Editing a nanobody against an excisionase family protein

The starting design is a 118-residue nanobody with no confidently predicted way of sitting on its target, a putative DNA binding domain of an excisionase family protein from Micrococcaceae. All structures and binding effects described here are computed, not measured.

Target sequence: MDGSKAIDPKEAETVDNYTKPQQRWQNEAMPRFLTLADVAEQLQINSPQAYALVRSGELKAIQVGGRGQWRIEEKMLEQYIEDRYAEASRMIQEAKSKTSQP

Starting nanobody: QVQLVETGGGLVQAGGSLRLSCATSGFTYIILVEGWYRQAPGKERELVASIDSKGVINYADSVKGRFTISRDNAKNTISLEMNSLKPDDTAVYYCNIITAPPPLQQNWGQGTQVTVSS

Here is the predicted structure of the unmutated complex.
């Protein structure tokens, strides 16, 4: 063992810190985040329409960094879509009730 | 934009059958519900059948057991098989889809005439 070893905080941090609960949490599946481009592709809409959804709050999203880049959790996109299905279902039930009247 | 093209209408004798088809194309929107409506002279347009993307089907009471709606996802078409046709089924039949965004939008075809003679 040549020479004196200075206590190296970087060495201790590098080896042991990422085995802590935070590292274990990082090794688990994380929520999948989408960009506005990903949202536009999945919904088959253009970029201005995707931006409008997040700006209005209809599609819950977060902004990252100082440049306002949007990230949308995949679960929030699923919820947006489910809400649209529920609304469309109400439309159909109303139309069905109208045609069922004697 | 969104394009809906109906085919299969025509004249048929009571008790006969017809199959309507609707080709859908040109979408930049989510399709939520697809269906068929009809409008007889002097009456309001009424729902005949619908199918949503979750597979839930609705029929008007007057056509249950006689009409069957189906969707072919590979061809982007929906169909209405009409059996045991009655003169009261005479109408213009319209293909309809409900899309998003904006919140919701109904999109209509031009319609196809179905005439059932006694």
């Amino acid at each position: 063992m040549d020479g004196s070893k200075a206590i190296d905080p970087k060495e201790a941090e590098t080896v042991d810190n990422y085995t802590k609960p935070q590292q274990r949490w990082q090794n688990e599946a994380m929520p999948r985040f989408l960009t506005l481009a990903d949202v536009a592709e999945q919904l088959q809409i253009n970029s201005p329409q995707a931006y409008a959804l997040v700006r209005s709050g209809e599609l819950k999203a977060i902004q990252v960094g100082g440049r306002g880049q949007w990230r949308i959790e995949e679960k929030m996109l699923e919820q947006y879509i489910e809400d649209r299905y529920a609304e469309a279902s109400r439309m159909i039930q109303e139309a069905k009730s109208k045609t069922s009247q004697p | 934009q969104v394009q809906l093209v109906e085919t299969g209408g025509g004249l048929v004798q009571a008790g006969g059958s017809l199959r309507l088809s609707c080709a859908t194309s040109g979408f930049t929107y989510i399709i939520l519900v697809e269906g068929w409506y009809r409008q007889a002279p002097g009456k309001e347009r009424e729902l005949v059948a619908s199918i949503d993307s979750k597979g839930v089907i609705n029929y008007a009471d007057s056509v249950k057991g006689r009409f069957t709606i189906s969707r072919d996802n590979a061809k982007n078409t929906i169909s209405l098989e009409m059996n045991s046709l009655k003169p009261d089924d005479t109408a213009v039949y319209y293909c309809n889809i409900i899309t998003a965004p904006p919140p919701l939008q109904q999109n209509w075809g031009q319609g196809t005439q179905v005439t059932v003679s006694s």

Residues are numbered sequentially along each chain, not by an antibody scheme. Each mutant is made from, and compared with, the best design so far, called the reference.

1. Suppose Y29I+I98T were introduced into the binder. What would happen to its binding? Result: Probably little change. CDR1 trades an aromatic ring for a branched hydrocarbon and CDR3 gains a hydroxyl, but the binder still finds no reliable position. The starting design remains the reference.

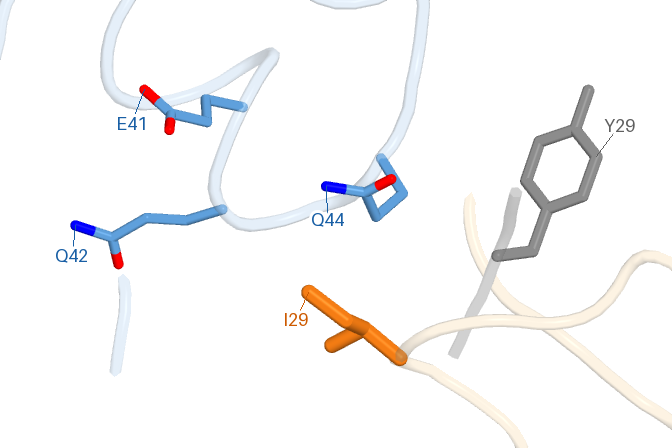
Y29I near target E41, Q42 and Q44, with the old binder laid onto the new pose, the old side chain gray, the new one orange and target residues blue. Throughout, dashed lines are the polar contacts of just the one model drawn; a bond that most other predictions lack is treated as absent in the text.

2. What happens to binding in the Y29E mutant? Result: It likely goes down. A negative charge may be unwelcome at this CDR1 position, but neither design is placed securely enough for contacts to explain the loss.

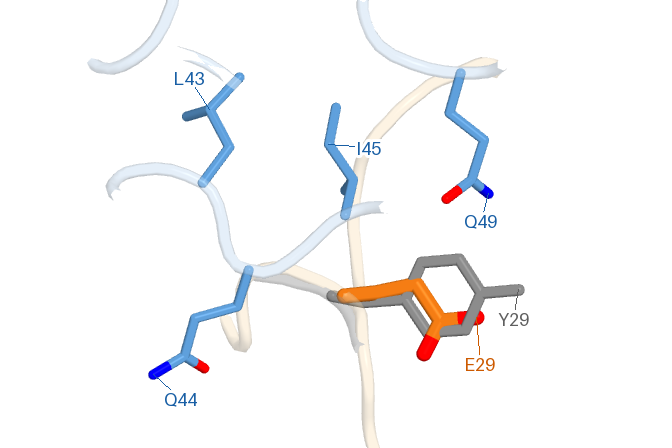
Y29E with target L43, Q44, I45 and Q49.

3. Is the Y29N+S53N mutant going to bind the target worse? Result: No, it is predicted to bind about equally. Neutral amides in CDR1 and CDR2 leave the pose uncertain, and neither edit is kept.

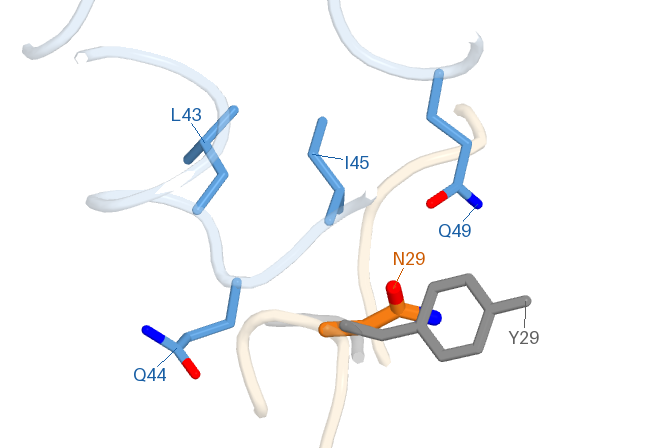
Y29N with target L43, Q44, I45 and Q49.

4. How would you evaluate the effect of T28Y+S53A on affinity? Result: Predicted affinity increases, and a defined pose appears. In CDR1, Y28 rests against target I45 and N46, while its backbone hydrogen-bonds to target Q49. In CDR2, A53 meets target Y85. Both edits offer nonpolar surface that could help, so neither gets sole credit. This mutant becomes the reference.

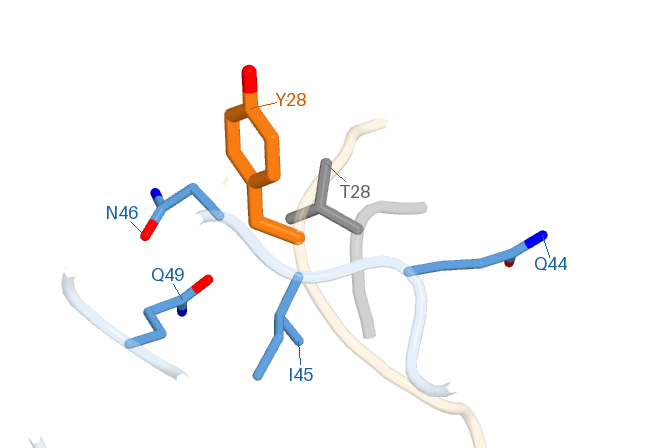
T28Y with target Q44, I45, N46 and Q49.

5. Suppose P102F were introduced. What would happen to binding? Result: It would probably weaken. P102 in CDR3 has no lasting contact with the target, yet replacing it makes the pose uncertain. Proline restricts the backbone, so the cost may lie in loop shape. The reference stands.

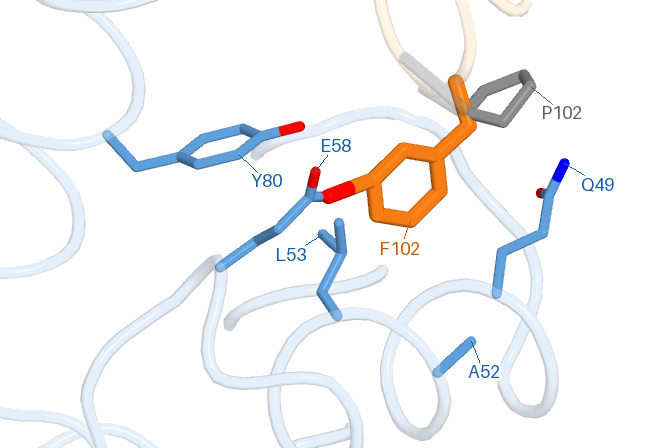
P102F with target Q49, A52, L53, E58 and Y80.

6. What happens to binding in the P102F+P103R mutant? Result: It likely goes up. The binder's F102 now lies against target Q49, A52 and L53, a partly hydrophobic patch suited to a ring. Its neighbor R103 holds no steady contact, whereas P103 grazed target E58, and binder N58 loses its packing against target K96. Since P102F alone fares worse, P103R makes the difference in this pairing, although its contacts do not show how. Both edits enter the reference.

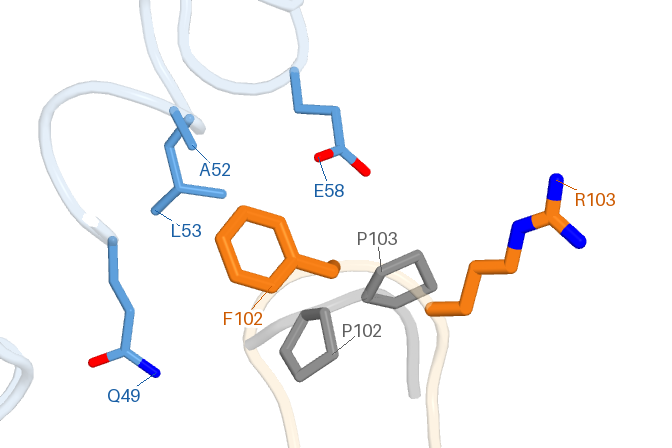
P102F+P103R with target Q49, A52, L53 and E58.

7. Is the Y29H mutant going to bind worse? Result: Yes, far worse in the prediction. Binder Y29 only brushes target L43, Q44 and I45, and the smaller, more polar histidine brushes Q44 and Q49. Next door, binder Y28 gains packing against target Q44 but loses its backbone hydrogen bond to Q49, suggesting that CDR1 shifts unfavorably.

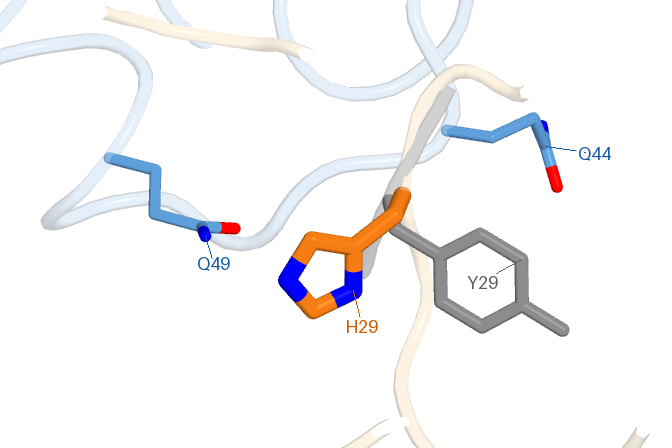
Y29H with target Q44 and Q49.

8. What is the effect of Y28T+Y29H on affinity? Result: Computed affinity falls sharply. Binder T28 keeps the backbone hydrogen bond to target Q49 but lacks the ring's packing against I45 and N46. Binder H29 just reaches target Q49. Y29H is already costly alone, so the lost packing need not be the whole explanation.

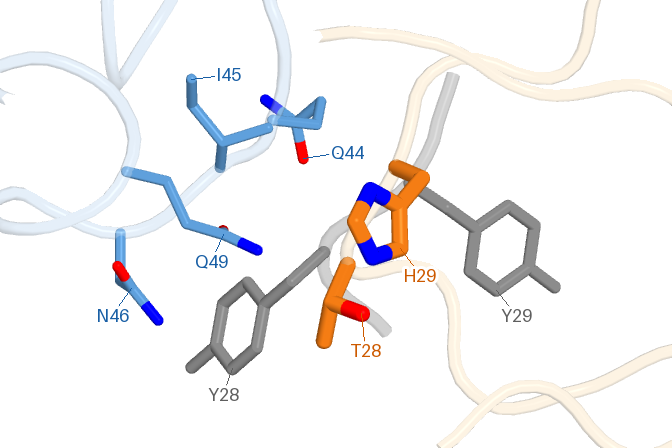
Y28T+Y29H with target Q44, I45, N46 and Q49.

9. Suppose the binder carried V33I+A100L. How would its binding change? Result: It would probably weaken greatly. In the reference, V33 in CDR1 sits against target I92, and A100 in CDR3 against target R84. Both edits add bulk, and the pose becomes unreliable, perhaps because these sites have little room to spare.

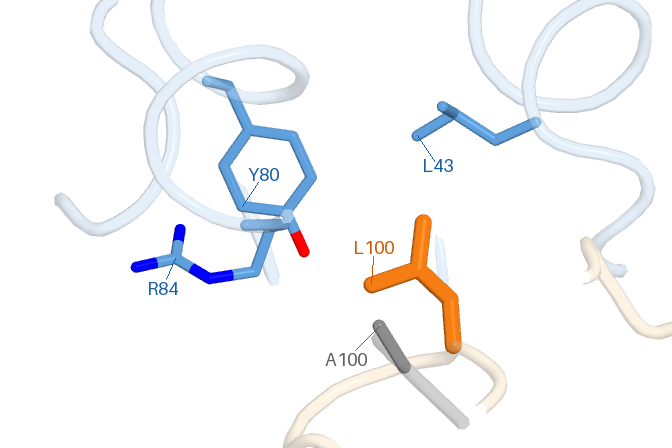
A100L with target L43, Y80 and R84.

10. What happens to binding with Y28T+S50M? Result: It likely drops a long way, and the binder has no clear placement. CDR1 loses the ring that covers target I45 and N46, while a long methionine replaces the small CDR2 serine beside target I92. Lost packing and crowding could both contribute.

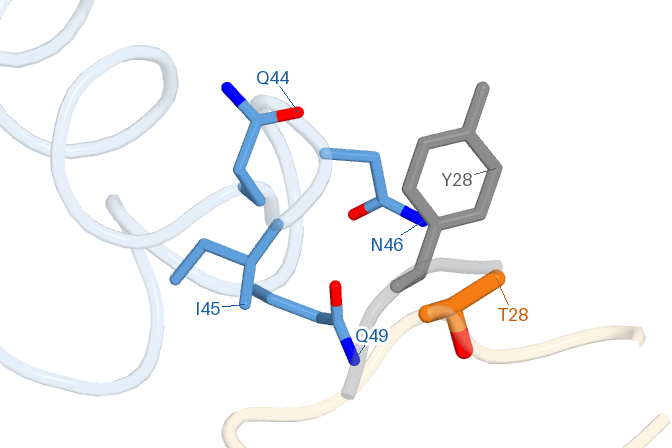
Y28T with target Q44, I45, N46 and Q49, the mutant laid onto the earlier design's pose.

11. Is the I30T mutant going to bind worse? Result: Yes, it is expected to bind much worse. I30 in CDR1 nestles against target L43 and I45, and with threonine the pose is no longer dependable. A shorter side chain bearing a hydroxyl is probably a poor match for these two hydrophobic partners.

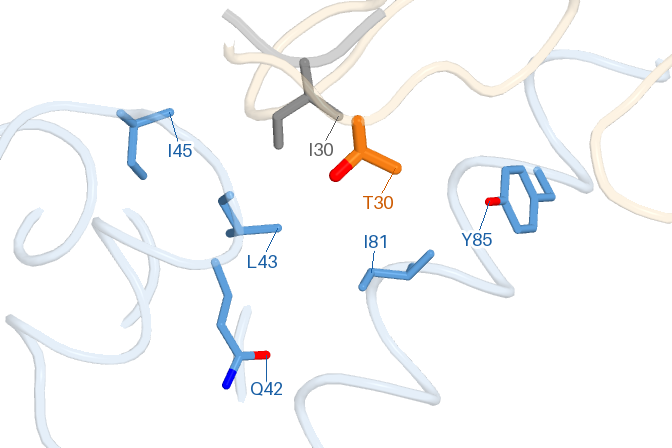
I30T with target Q42, L43, I45, I81 and Y85.

12. How would you judge the effect of Y28S+I98M on affinity? Result: Modelled affinity decreases steeply, with no trustworthy pose. Serine offers little of the surface that binder Y28 presents to target I45 and N46. In CDR3, flexible methionine may fit target M91 and I92 less neatly than branched I98 does. The two effects cannot be separated here.

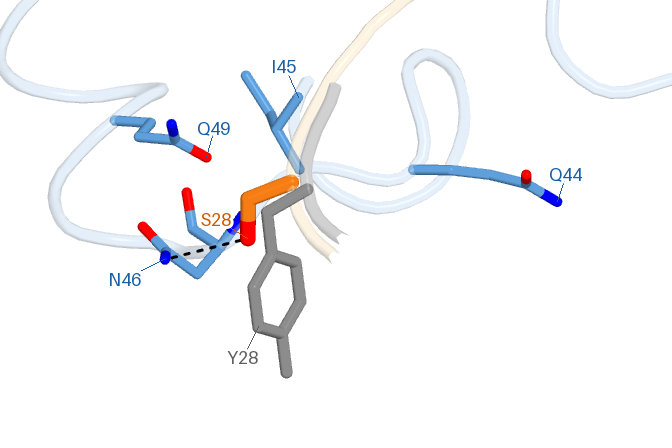
Y28S with target Q44, I45, N46 and Q49.

13. Suppose Y28T were introduced alone. What would happen to binding? Result: It would probably become much weaker. Packing against target I45 and N46 and the hydrogen bond to Q49 give way to glancing contacts with L43, Q44 and I45. Binder I98 also loses target I92, so the tyrosine seems to help seat this reference beyond CDR1.

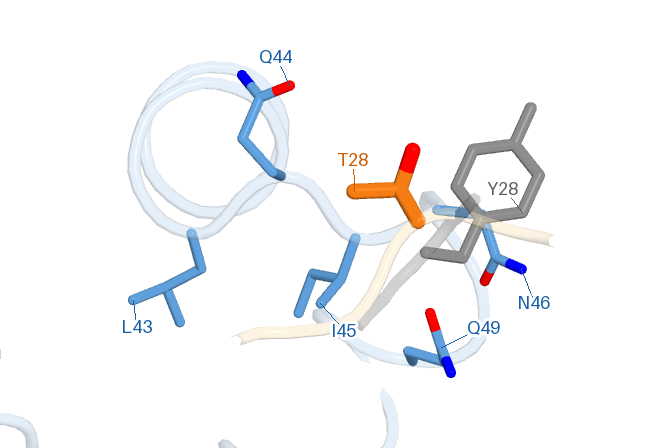
Y28T with target L43, Q44, I45, N46 and Q49.

14. What happens to binding in the A100L mutant? Result: It likely falls sharply. Leucine keeps alanine's contact with target R84 and adds Y80, but binder Y28 loses its hold on target I45, N46 and Q49. Extra bulk in CDR3 may displace the binder, showing how a local gain in contact can accompany an overall loss.

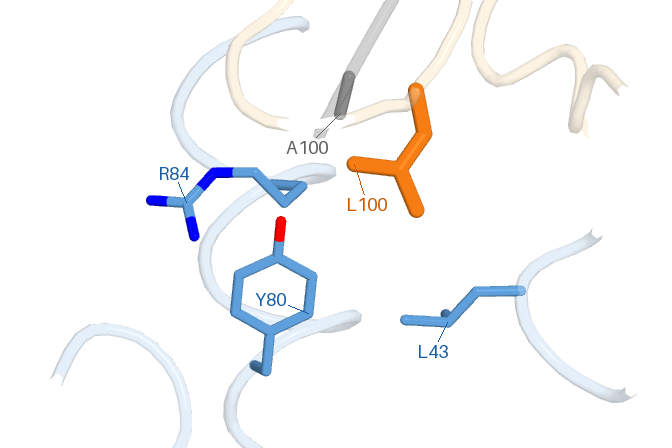
A100L with target L43, Y80 and R84.

15. Is the Y29F+V33G mutant going to bind worse? Result: Yes, predicted binding is far weaker, and the pose is unresolved. Binder position 29, lightly touching target L43, Q44 and I45 in the reference, loses a hydroxyl. Position 33 loses the whole side chain that meets target I92. A gap there is plausible, but neither edit is tested alone.

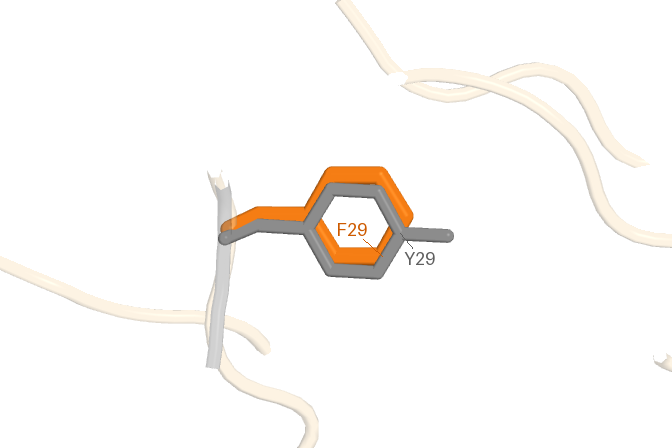
Y29F, with no target residue close enough to be drawn.

16. What effect does Y28H+S50M have on affinity? Result: Predicted affinity decreases greatly, and the binder cannot be placed with confidence. Histidine offers target I45 and N46 a smaller, more polar ring, and methionine may crowd target I92. Both mutants containing S50M also replace binder Y28, so the methionine's own effect remains unknown.

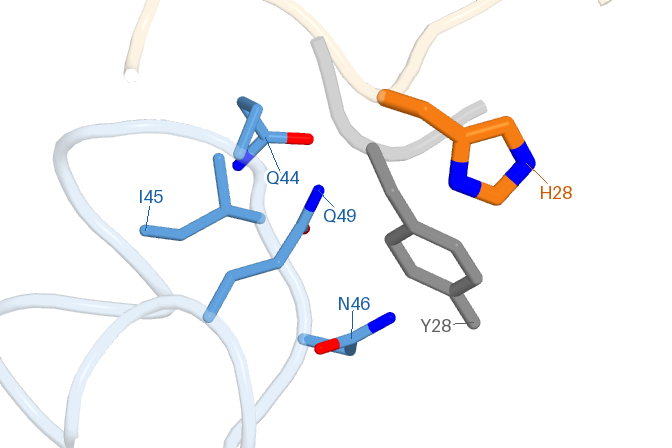
Y28H with target Q44, I45, N46 and Q49.

17. Suppose P101G were introduced. What would happen to binding? Result: It would likely improve greatly. P101 in CDR3 lies against target I45 and L53, whereas glycine makes a backbone hydrogen bond to target Y80. Elsewhere, binder Y29 settles against target Q44, binder I30 meets target I81, and binder D52 hydrogen-bonds to target Y85. Binder Y28 gives up its contacts with target I45, N46 and Q49. Glycine's backbone freedom may allow a better overall fit that outweighs those losses. The edit is kept.

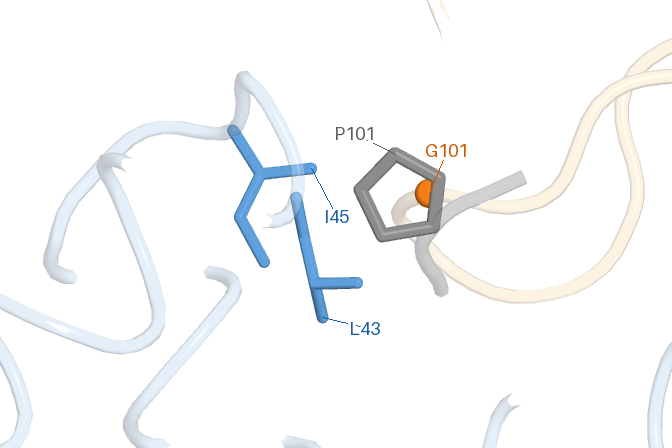
P101G with target L43 and I45, the old binder laid onto the new pose.

The best design overall carries T28Y+S53A+P101G+P102F+P103R. It has a confidently modelled interface and is predicted to bind far better than the starting nanobody.

Final sequence: QVQLVETGGGLVQAGGSLRLSCATSGFYYIILVEGWYRQAPGKERELVASIDAKGVINYADSVKGRFTISRDNAKNTISLEMNSLKPDDTAVYYCNIITAGFRLQQNWGQGTQVTVSS

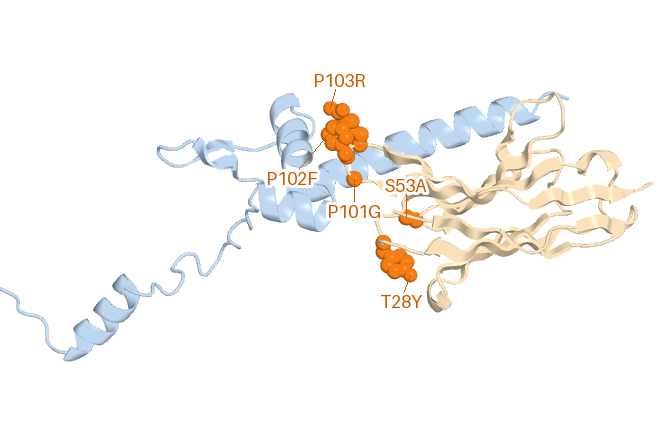
The final complex, with the target pale blue, the binder pale orange and side chains that differ from the start as orange spheres.

What does this target want from a binder? The predictions favor broad, largely nonpolar coverage of its helical stretch from Y80 to T99. Binder I30 meets target I81, and binder L32, I98, A100 and L104 gather around target R84 and A88. Binder V33, S50 and N58 surround target I92, while framework L47 and A60 extend the interface to target A95, K96 and T99. Polar partners complete this surface: binder D52 hydrogen-bonds to target Y85, binder N58 does so to target Q93 and K96, and binder K54 forms a salt bridge with target E82.

In CDR3, the predictions favor glycine at 101, with its backbone bonded to target Y80, and an aromatic ring at 102 against target Q49, A52 and L53, paired with arginine at 103. In the final pose, that arginine forms a salt bridge with target E58 and a backbone hydrogen bond to Y80.

The predictions argue against polar threonine at binder position 30, bulky leucine at 100, and glutamate or histidine at 29. Keeping V33, S50 and I98 is prudent, although their replacements come only in paired edits. Tyrosine at 28 is strongly favored before P101G but loses its contacts afterward, so each preference is worth checking again whenever the pose changes.